Designing a minibinder against a restriction endonuclease from Bacilli

The binder covered a largely hydrophobic face of a restriction endonuclease from Bacilli, formed by helices near the start of the chain and an exposed strand near its end. The starting design, a 77-residue minibinder, paired its first strand with that target strand and laid a helix and a sheet against the helices. All structures and binding outcomes here were computed, and none was measured.

Target, possibly a single domain of the enzyme: MENQENYNASSFDDLISQINETAQDVQRERGTLFERLVLAYLKNEPTYKNLYKNVWLLKDVPSEFNISKKDLGVDLVAEQQNGDLVAIQAKFNKGKIGKSEINSFVAELGSTYYTRGLIIATVDEWNSNARATIDKNEKGIEIIGLSDFEMLPSK

Starting design: MSDEERPVMRFTISLDEAREIVAAAGRPREVRVVDDRVVVERAGEEVLSFRENDDGTFTLTVDLGGTEESFEFLAAQ

Structure prediction before any mutation:
């Protein structure tokens, strides 16, 4: 009997085809790879996908929201279910997060169109001045750190 | 964080999202196909892995505890 099963190779084949297109000099949008991974994470991870109505890279926020698109430390923006905007900074650090690394984000979070902030980071260690700056912010800044991610055995 | 464990981001994405991430990551020599997975490597170390699910979505795994070179790859534009 010949194998007549449709296995789900069409999605896999589509992804392989896209890889070949990428190798053929297809233009790519700007932004760090980590920012795009964070975007996908917040849109799909069950905890956050239900928390936010929309999530965008800053450059992709619809013009109707009339927010600044300057690269001043806000990497992504989320819309909460009630329509409030969350400013998001994605920090891919090897060591402690210093105050200078968050100052622009904290300043931009002060804009009237943001109600709260989120920093999602690949480290749990913070300079004490940086942490104090986060903790005293009146809008509230939530932190997702390394310890908030899944842990797998090292190879 | 212990040396015996590594943090990962792992979640389900659509085909369109997988395409976007591969486009952002794509350099041909750093991407390979292993059975039912697309793997993005840097310096011989797996950084991203896409496994097709039965419904045509993908399970994406991102290694957040890799080497300095993997770290720079994830941070690069």
């Amino acid at each position: 009997m010949e194998n007549q099963e449709n296995y789900n190779a069409s999605s896999f084949d589509d992804l392989i085809s896209q890889i070949n297109e990428t190798a053929q000099d297809v233009q790519r949008e700007r932004g760090t790879l980590f920012e795009r991974l964070v975007l996908a994470y917040l849109k799909n991870e069950p905890t956050y996908k239900n928390l936010y109505k929309n999530v965008w890279l800053l450059k992709d926020v619809p013009s109707e929201f009339n927010i600044s698109k300057k690269d001043l430390g806000v990497d992504l923006v989320a819309e909460q279910q009630n329509g409030d905007l969350v400013a998001i900074q994605a920090k891919f650090n090897k060591g402690k997060i210093g105050k200078s690394e968050i100052n622009s984000f904290v300043a931009e979070l002060g804009s009237t169109y943001y109600t709260r902030g989120l920093i999602i980071a690949t480290v749990d260690e913070w300079n004490s001045n940086a942490r104090a700056t986060i903790d005293k912010n009146e809008k509230g800044i939530e932190i997702i750190g390394l310890s908030d991610f899944e842990m797998l055995p090292s190879k | 964080m212990s040396d015996e464990e590594r943090p990962v981001m792992r979640f389900t994405i659509s085909l369109d999202e997988a395409r976007e991430i591969v486009a952002a990551a794509g350099r041909p020599r750093e991407v390979r196909v292993v059975d039912d997975r697309v793997v993005v490597e840097r310096a011989g170390e797996e950084v991203l892995s896409f496994r097709e699910n039965d419904d045509g979505t993908f399970t994406l795994t991102v290694d957040l505890g890799g080497t300095e070179e993997s770290f720079e790859f994830l941070a690069a534009q």

Each design was compared with the baseline, the best design up to that point, which was at first the starting sequence. Substitutions always refer to the binder.

The first design was M9->Q/R19->L/D36->N. M9 had packed on target Y41 and F149, R19 had formed a salt bridge with target D14 and touched Q18, and D36 had grazed target F12. Predicted affinity decreased sharply, and the model could not place the binder reliably. Putting a polar amide against aromatic rings and removing a charge pair were both plausible causes.

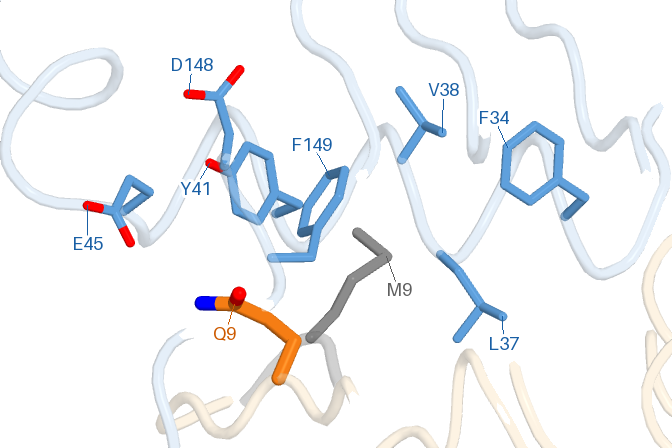
M9->Q near target Y41 and F149, with the old side chain gray, the new one orange and target residues blue. Each close-up shows one of several predicted models, with close polar atoms joined by dashes; the text goes by what most predictions agree on, which may be fewer bonds.

In V8->W/N53->H, the original valine had paired its backbone with target E150 and packed on E150 and L152, while N53 had brushed target N8. Predicted affinity decreased. W8 kept the backbone bond but lost the packing on E150, and binder R6 lost some of its hold nearby. The large ring may have suited the paired strands less well than valine, a natural strand former.

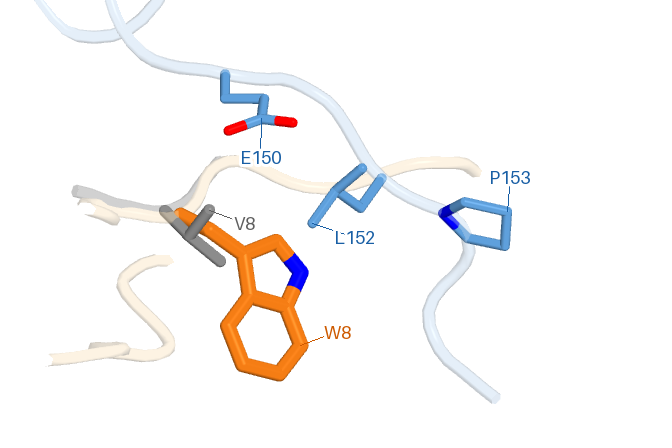
V8->W beside target E150, L152 and P153.

M9->S/V62->A changed the methionine on target Y41 and F149 and a valine on target L37. The result was a large decrease in predicted affinity. S9 no longer reached Y41, and although A62 still touched L37, binder I21 lost it. Two smaller side chains probably left this hydrophobic patch underfilled.

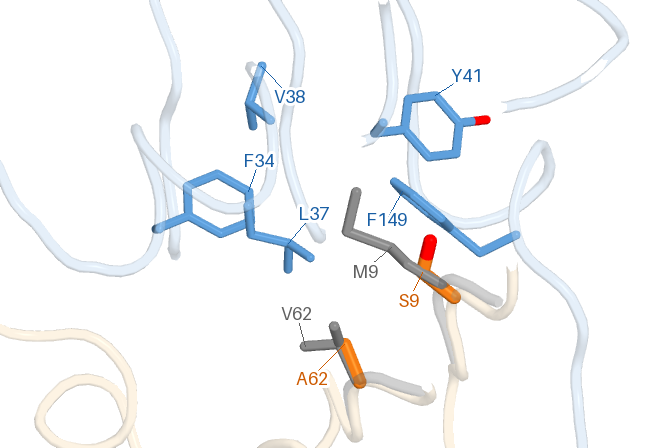
M9->S/V62->A among target L37, Y41 and F149.

Next came P7->M/F11->Y/R37->S. P7 had rested on target L146 and M151, F11 on target A40 and Y41, and R37 only lightly on target F12. Predicted affinity decreased. M7 added contact with target F149 and Y11 hydrogen-bonded to the backbone of target L37, so the contacts did not explain the loss.

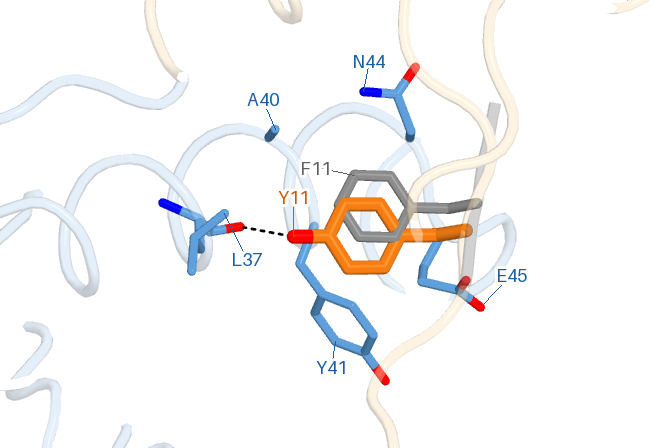
F11->Y near target L37, A40 and Y41.

I21->W/A24->Y altered the first binder helix, where I21 had packed on target L37 and A24 had skimmed target L33 and R36. Predicted affinity decreased steeply. W21 spread across target L33, R36, L37 and A40, and Y24 reached target E29, but the binder's second helix lost contacts with target F92 and K94. The two rings may have been too bulky to let the rest of the binder settle.

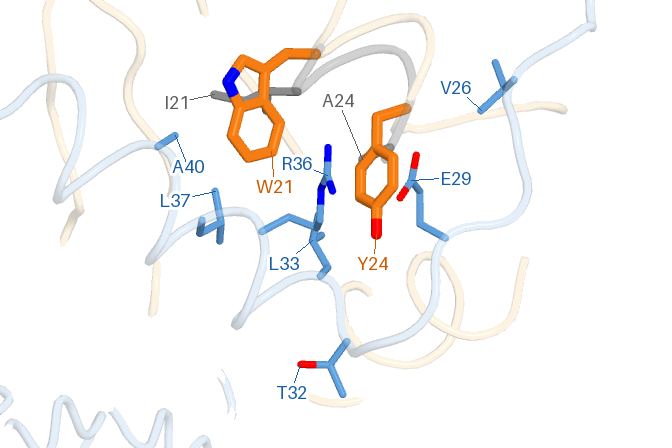
I21->W/A24->Y against target L33, R36, L37 and A40.

Before E17->D/D35->E/L48->M, E17 had hydrogen-bonded to target N44, D35 had made no lasting contact, and L48 had packed on target L37. Predicted affinity was about the same, and the baseline was kept. D17 retained the hydrogen bond and added a salt bridge to target K43, while M48 left L37. The gain and loss may have cancelled.

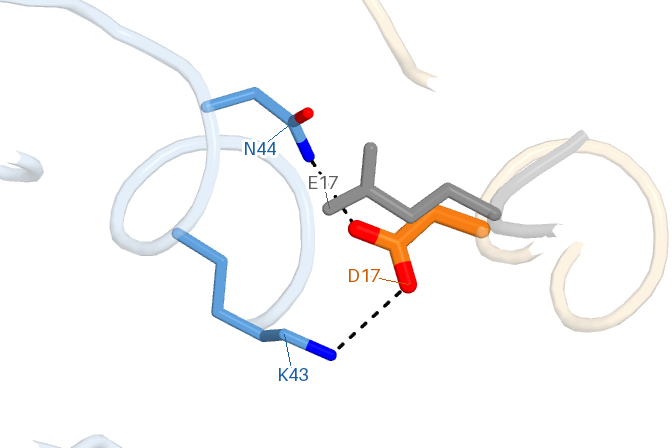
E17->D beside target K43 and N44.

R6->F/D36->L/D55->T replaced an arginine that had paired with the backbone of target L152 and also engaged P153 and S154. D36 had been at the fringe of target F12, and D55 had had no regular partner. Predicted affinity decreased greatly, with no dependable binding pose. Losing the arginine could have loosened the strand pairing, though removing two loop aspartates could also have disturbed the binder's turns.

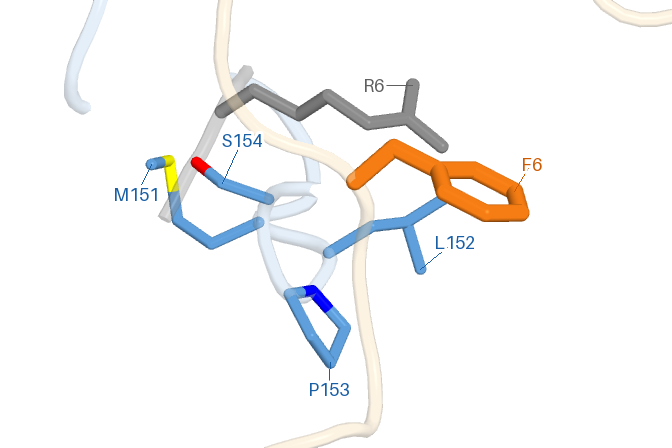
R6->F laid onto the earlier design's pose, near target L152, P153 and S154.

In R37->Y/E52->L, R37 had scarcely met target F12, whereas E52 had lain against target N8, S11 and F12 and bonded to the F12 backbone. Predicted affinity was essentially unchanged, so the baseline stood. Y37 stayed peripheral and L52 packed only on F12, which suggested that the glutamate's other contacts were dispensable.

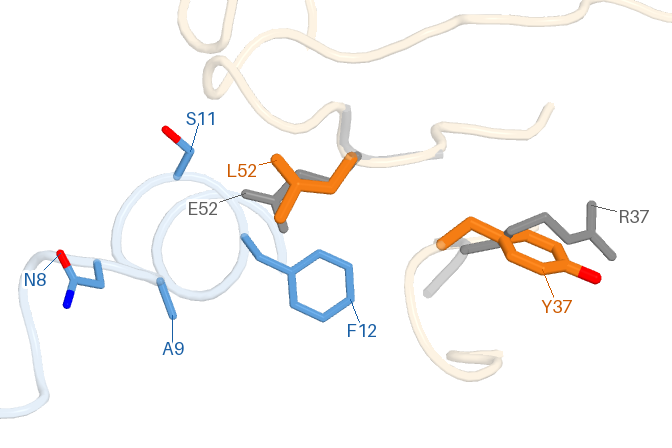
R37->Y/E52->L near target N8, S11 and F12.

R6->T/D36->W returned to the arginine along target L152 to S154 and the aspartate near target F12. This time predicted affinity decreased. W36 packed on F12, but T6 kept only the backbone bond to L152. Threonine may have been too short to replace the arginine's other contacts, although both designs that changed R6 also changed D36.

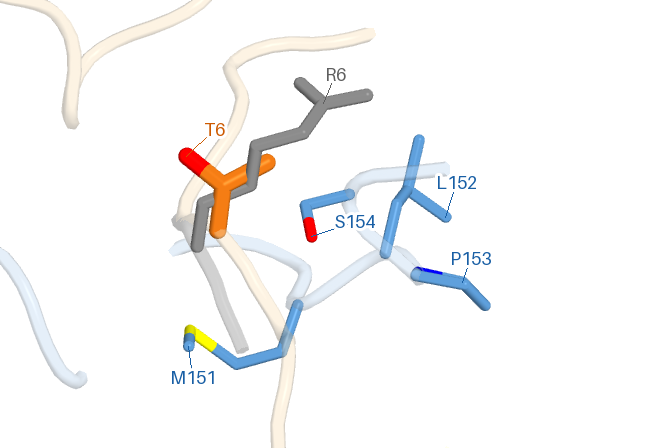
R6->T beside target L152, P153 and S154.

E5->F/F11->H/R37->P changed residues that had packed on target M151, packed on target A40 and Y41, and grazed target F12, respectively. A large decrease in predicted affinity followed, and the binding pose became uncertain. Histidine may have been too polar for its site, or proline may have strained the loop.

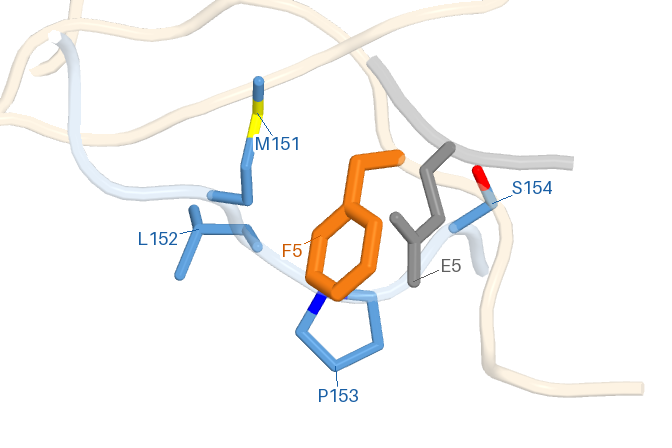
E5->F near target M151 and L152.

A23->L/D55->L involved an alanine just within reach of target Q18 and T22 and an aspartate with no stable contact. Predicted affinity held level, leaving the baseline in place. L23 packed on T22 and L55 found no partner. Extra hydrophobic surface at this polar rim appeared to add little.

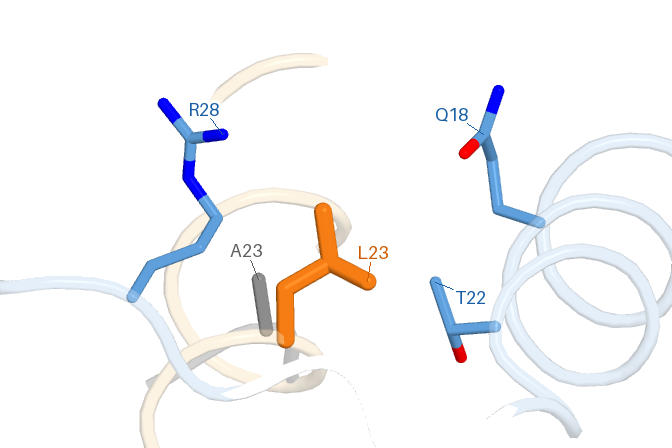
A23->L near target Q18, T22 and R28.

With F11->S/A18->N/V31->M, the original side chains had packed on target A40 and Y41, target L15 and target I19, respectively. Predicted affinity decreased sharply, and no trustworthy pose emerged. Two of these hydrophobic contacts had been handed to polar residues, which probably made them costly to bury.

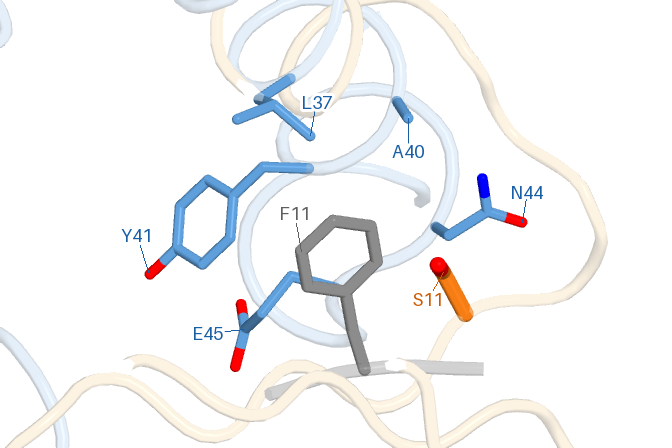
F11->S laid onto the earlier design's pose, near target A40 and Y41.

F11->M/S14->T/G65->P again changed the phenylalanine on target A40 and Y41, along with two loop residues that had no consistent contacts. There was little change in predicted affinity, and the design was not adopted. M11 kept both contacts, and P65 packed on target F92 and T122. A flexible hydrophobic chain seemed able to stand in for the ring.

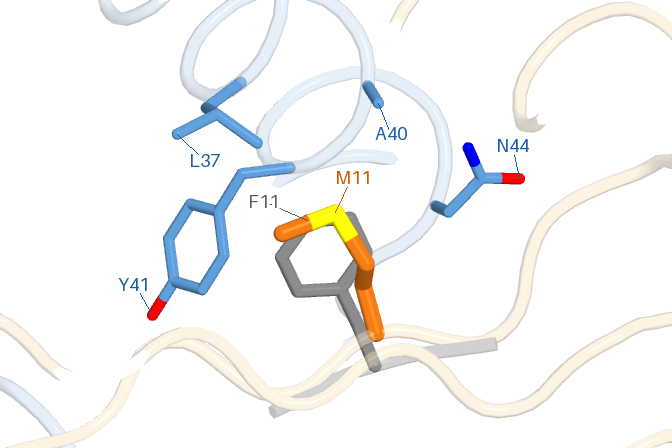
F11->M against target A40 and Y41.

In A23->D/V38->T/E45->G, A23 had skimmed target Q18 and T22, V38 had packed on target F12, L15 and I19, and E45 had lacked a steady partner. Predicted affinity increased, and this design became the baseline. None of the new residues made much contact, but binder R27 now packed on target A23, and binder E46 on target L33 and F92. In this baseline, binder V39 covered target F12, I16 and I19, and binder F73 lay on target L152 to S154 instead of L33. The gain may have come from a local rearrangement, and no single substitution could be credited.

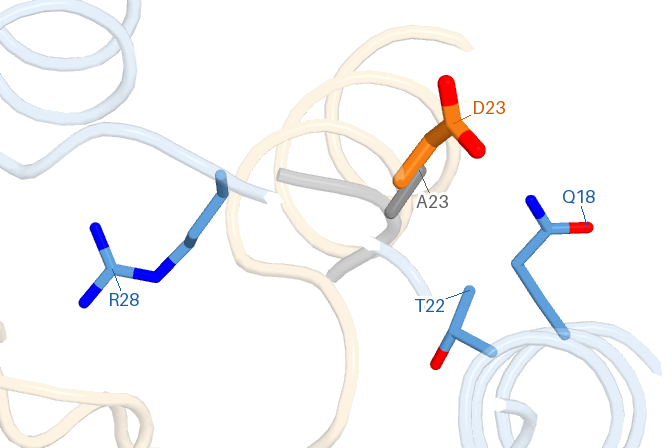
A23->D near target Q18, T22 and R28.

R37->N/D55->E/V62->F was made on that new baseline. R37 and D55 had only brushed target F12 and N8, respectively, while V62 had packed on target L37. Predicted affinity decreased markedly, and the model found no convincing pose. Phenylalanine may have overfilled position 62. Together with the earlier alanine variant, this hinted at a narrow size preference, though neither substitution was tried alone.

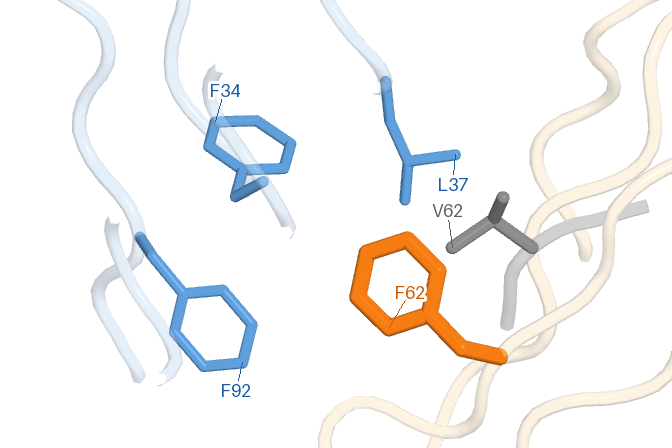
V62->F near target F34, L37 and F92.

For E4->T/E52->L/T61->L, E4 had bonded through its backbone to target S154, E52 had contacted target N8 and F12, and T61 had grazed target L152. Predicted affinity stayed much the same, as did the baseline. T4 preserved the bonds, as expected for contacts made by the main chain. L52 still packed on N8 and F12, and L61 made no lasting contact.

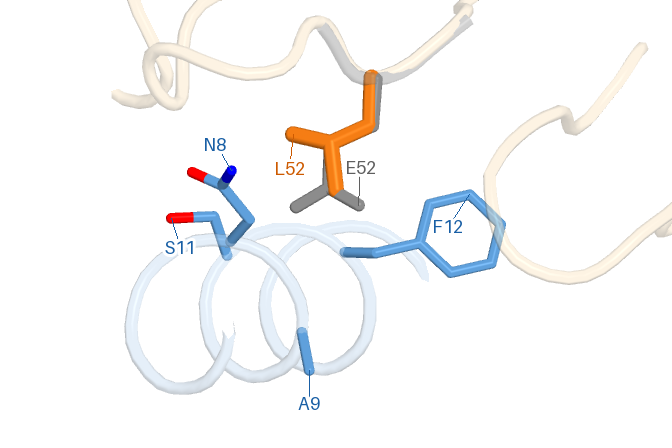
E52->L beside target N8 and F12.

F11->M/R27->T/V39->F changed residues that had packed on target A40, Y41 and E45, on target A23, and on target F12, I16 and I19, respectively. Predicted affinity decreased heavily, leaving no reliable pose. Since methionine had been tolerated at position 11, crowding by F39 or the loss of R27 seemed the likelier cause.

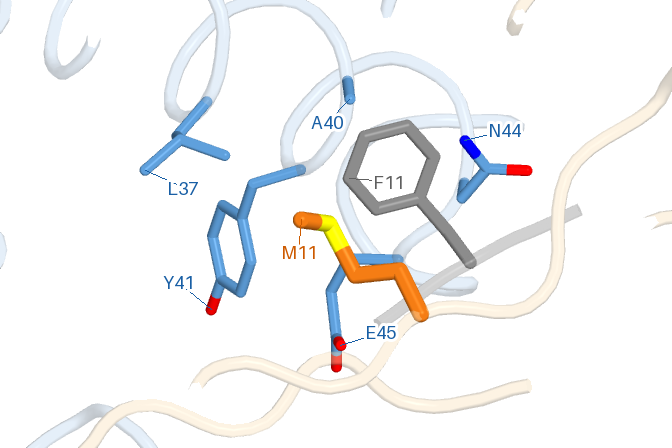
F11->M near target A40, Y41 and E45.

In V8->S/F73->L, V8 had paired with target E150 and packed on E150 and L152, and F73 had covered target L152, P153 and S154. Predicted affinity decreased. S8 lost the backbone bond and only grazed target F149 and E150, while L73 lost steady contact. Both substitutions probably weakened the grip on the target's terminal strand.

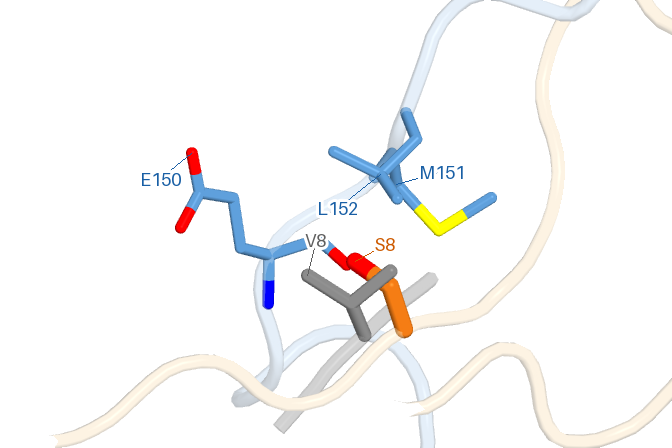
V8->S beside target E150, M151 and L152.

F11->M/E52->R replaced the ring on target A40, Y41 and E45 and the glutamate on target N8 and F12. Predicted affinity increased, and both substitutions were kept. M11 packed on A40 and Y41, R52 packed on N8 and F12, and binder R27 gained a hydrogen bond to the backbone of target A23. These small shifts did not clearly explain the gain or show which substitution supplied it.

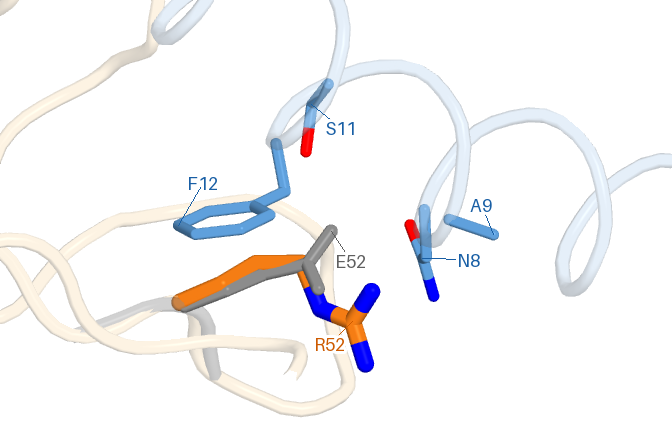
E52->R beside target N8, S11 and F12.

That design was the best overall. It carried F11->M/A23->D/V38->T/E45->G/E52->R, and its predicted affinity showed a large increase over the start. Its confidently modelled interface included salt bridges from binder D23 to target R28 and from binder E46 to target R30.

Final design: MSDEERPVMRMTISLDEAREIVDAAGRPREVRVVDDRTVVERAGGEVLSFRRNDDGTFTLTVDLGGTEESFEFLAAQ

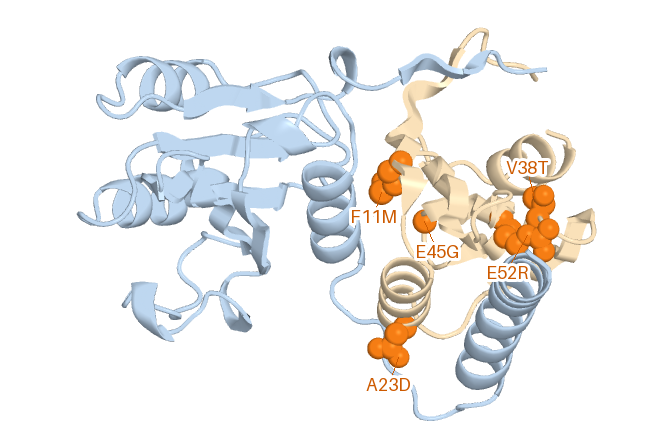
The whole final complex, with the target pale blue, the binder pale orange and the side chains that differ from the start as orange spheres.

For this target, the predictions favored a binder strand paired with target E150 to S154, retaining R6 and V8, with binder F73 alongside. They favored methionine at binder position 9 against target Y41 and F149, and methionine or phenylalanine at 11 against target A40 and Y41. Modest aliphatic side chains suited the helical face: binder I21 and V62 on target L37, binder A18 on target L15, and binder V39 on target F12, I16 and I19. Charged residues fitted the rim, including binder R19, D23, R27 and E46, while position 52 accepted glutamate, leucine or arginine. Because substitutions always came in groups, each preference remained an inference. The changes to avoid were polar residues at positions 9, 11 and 18, shrinking or greatly enlarging V8 or V62, and large aromatic rings at 21, 24 and 39.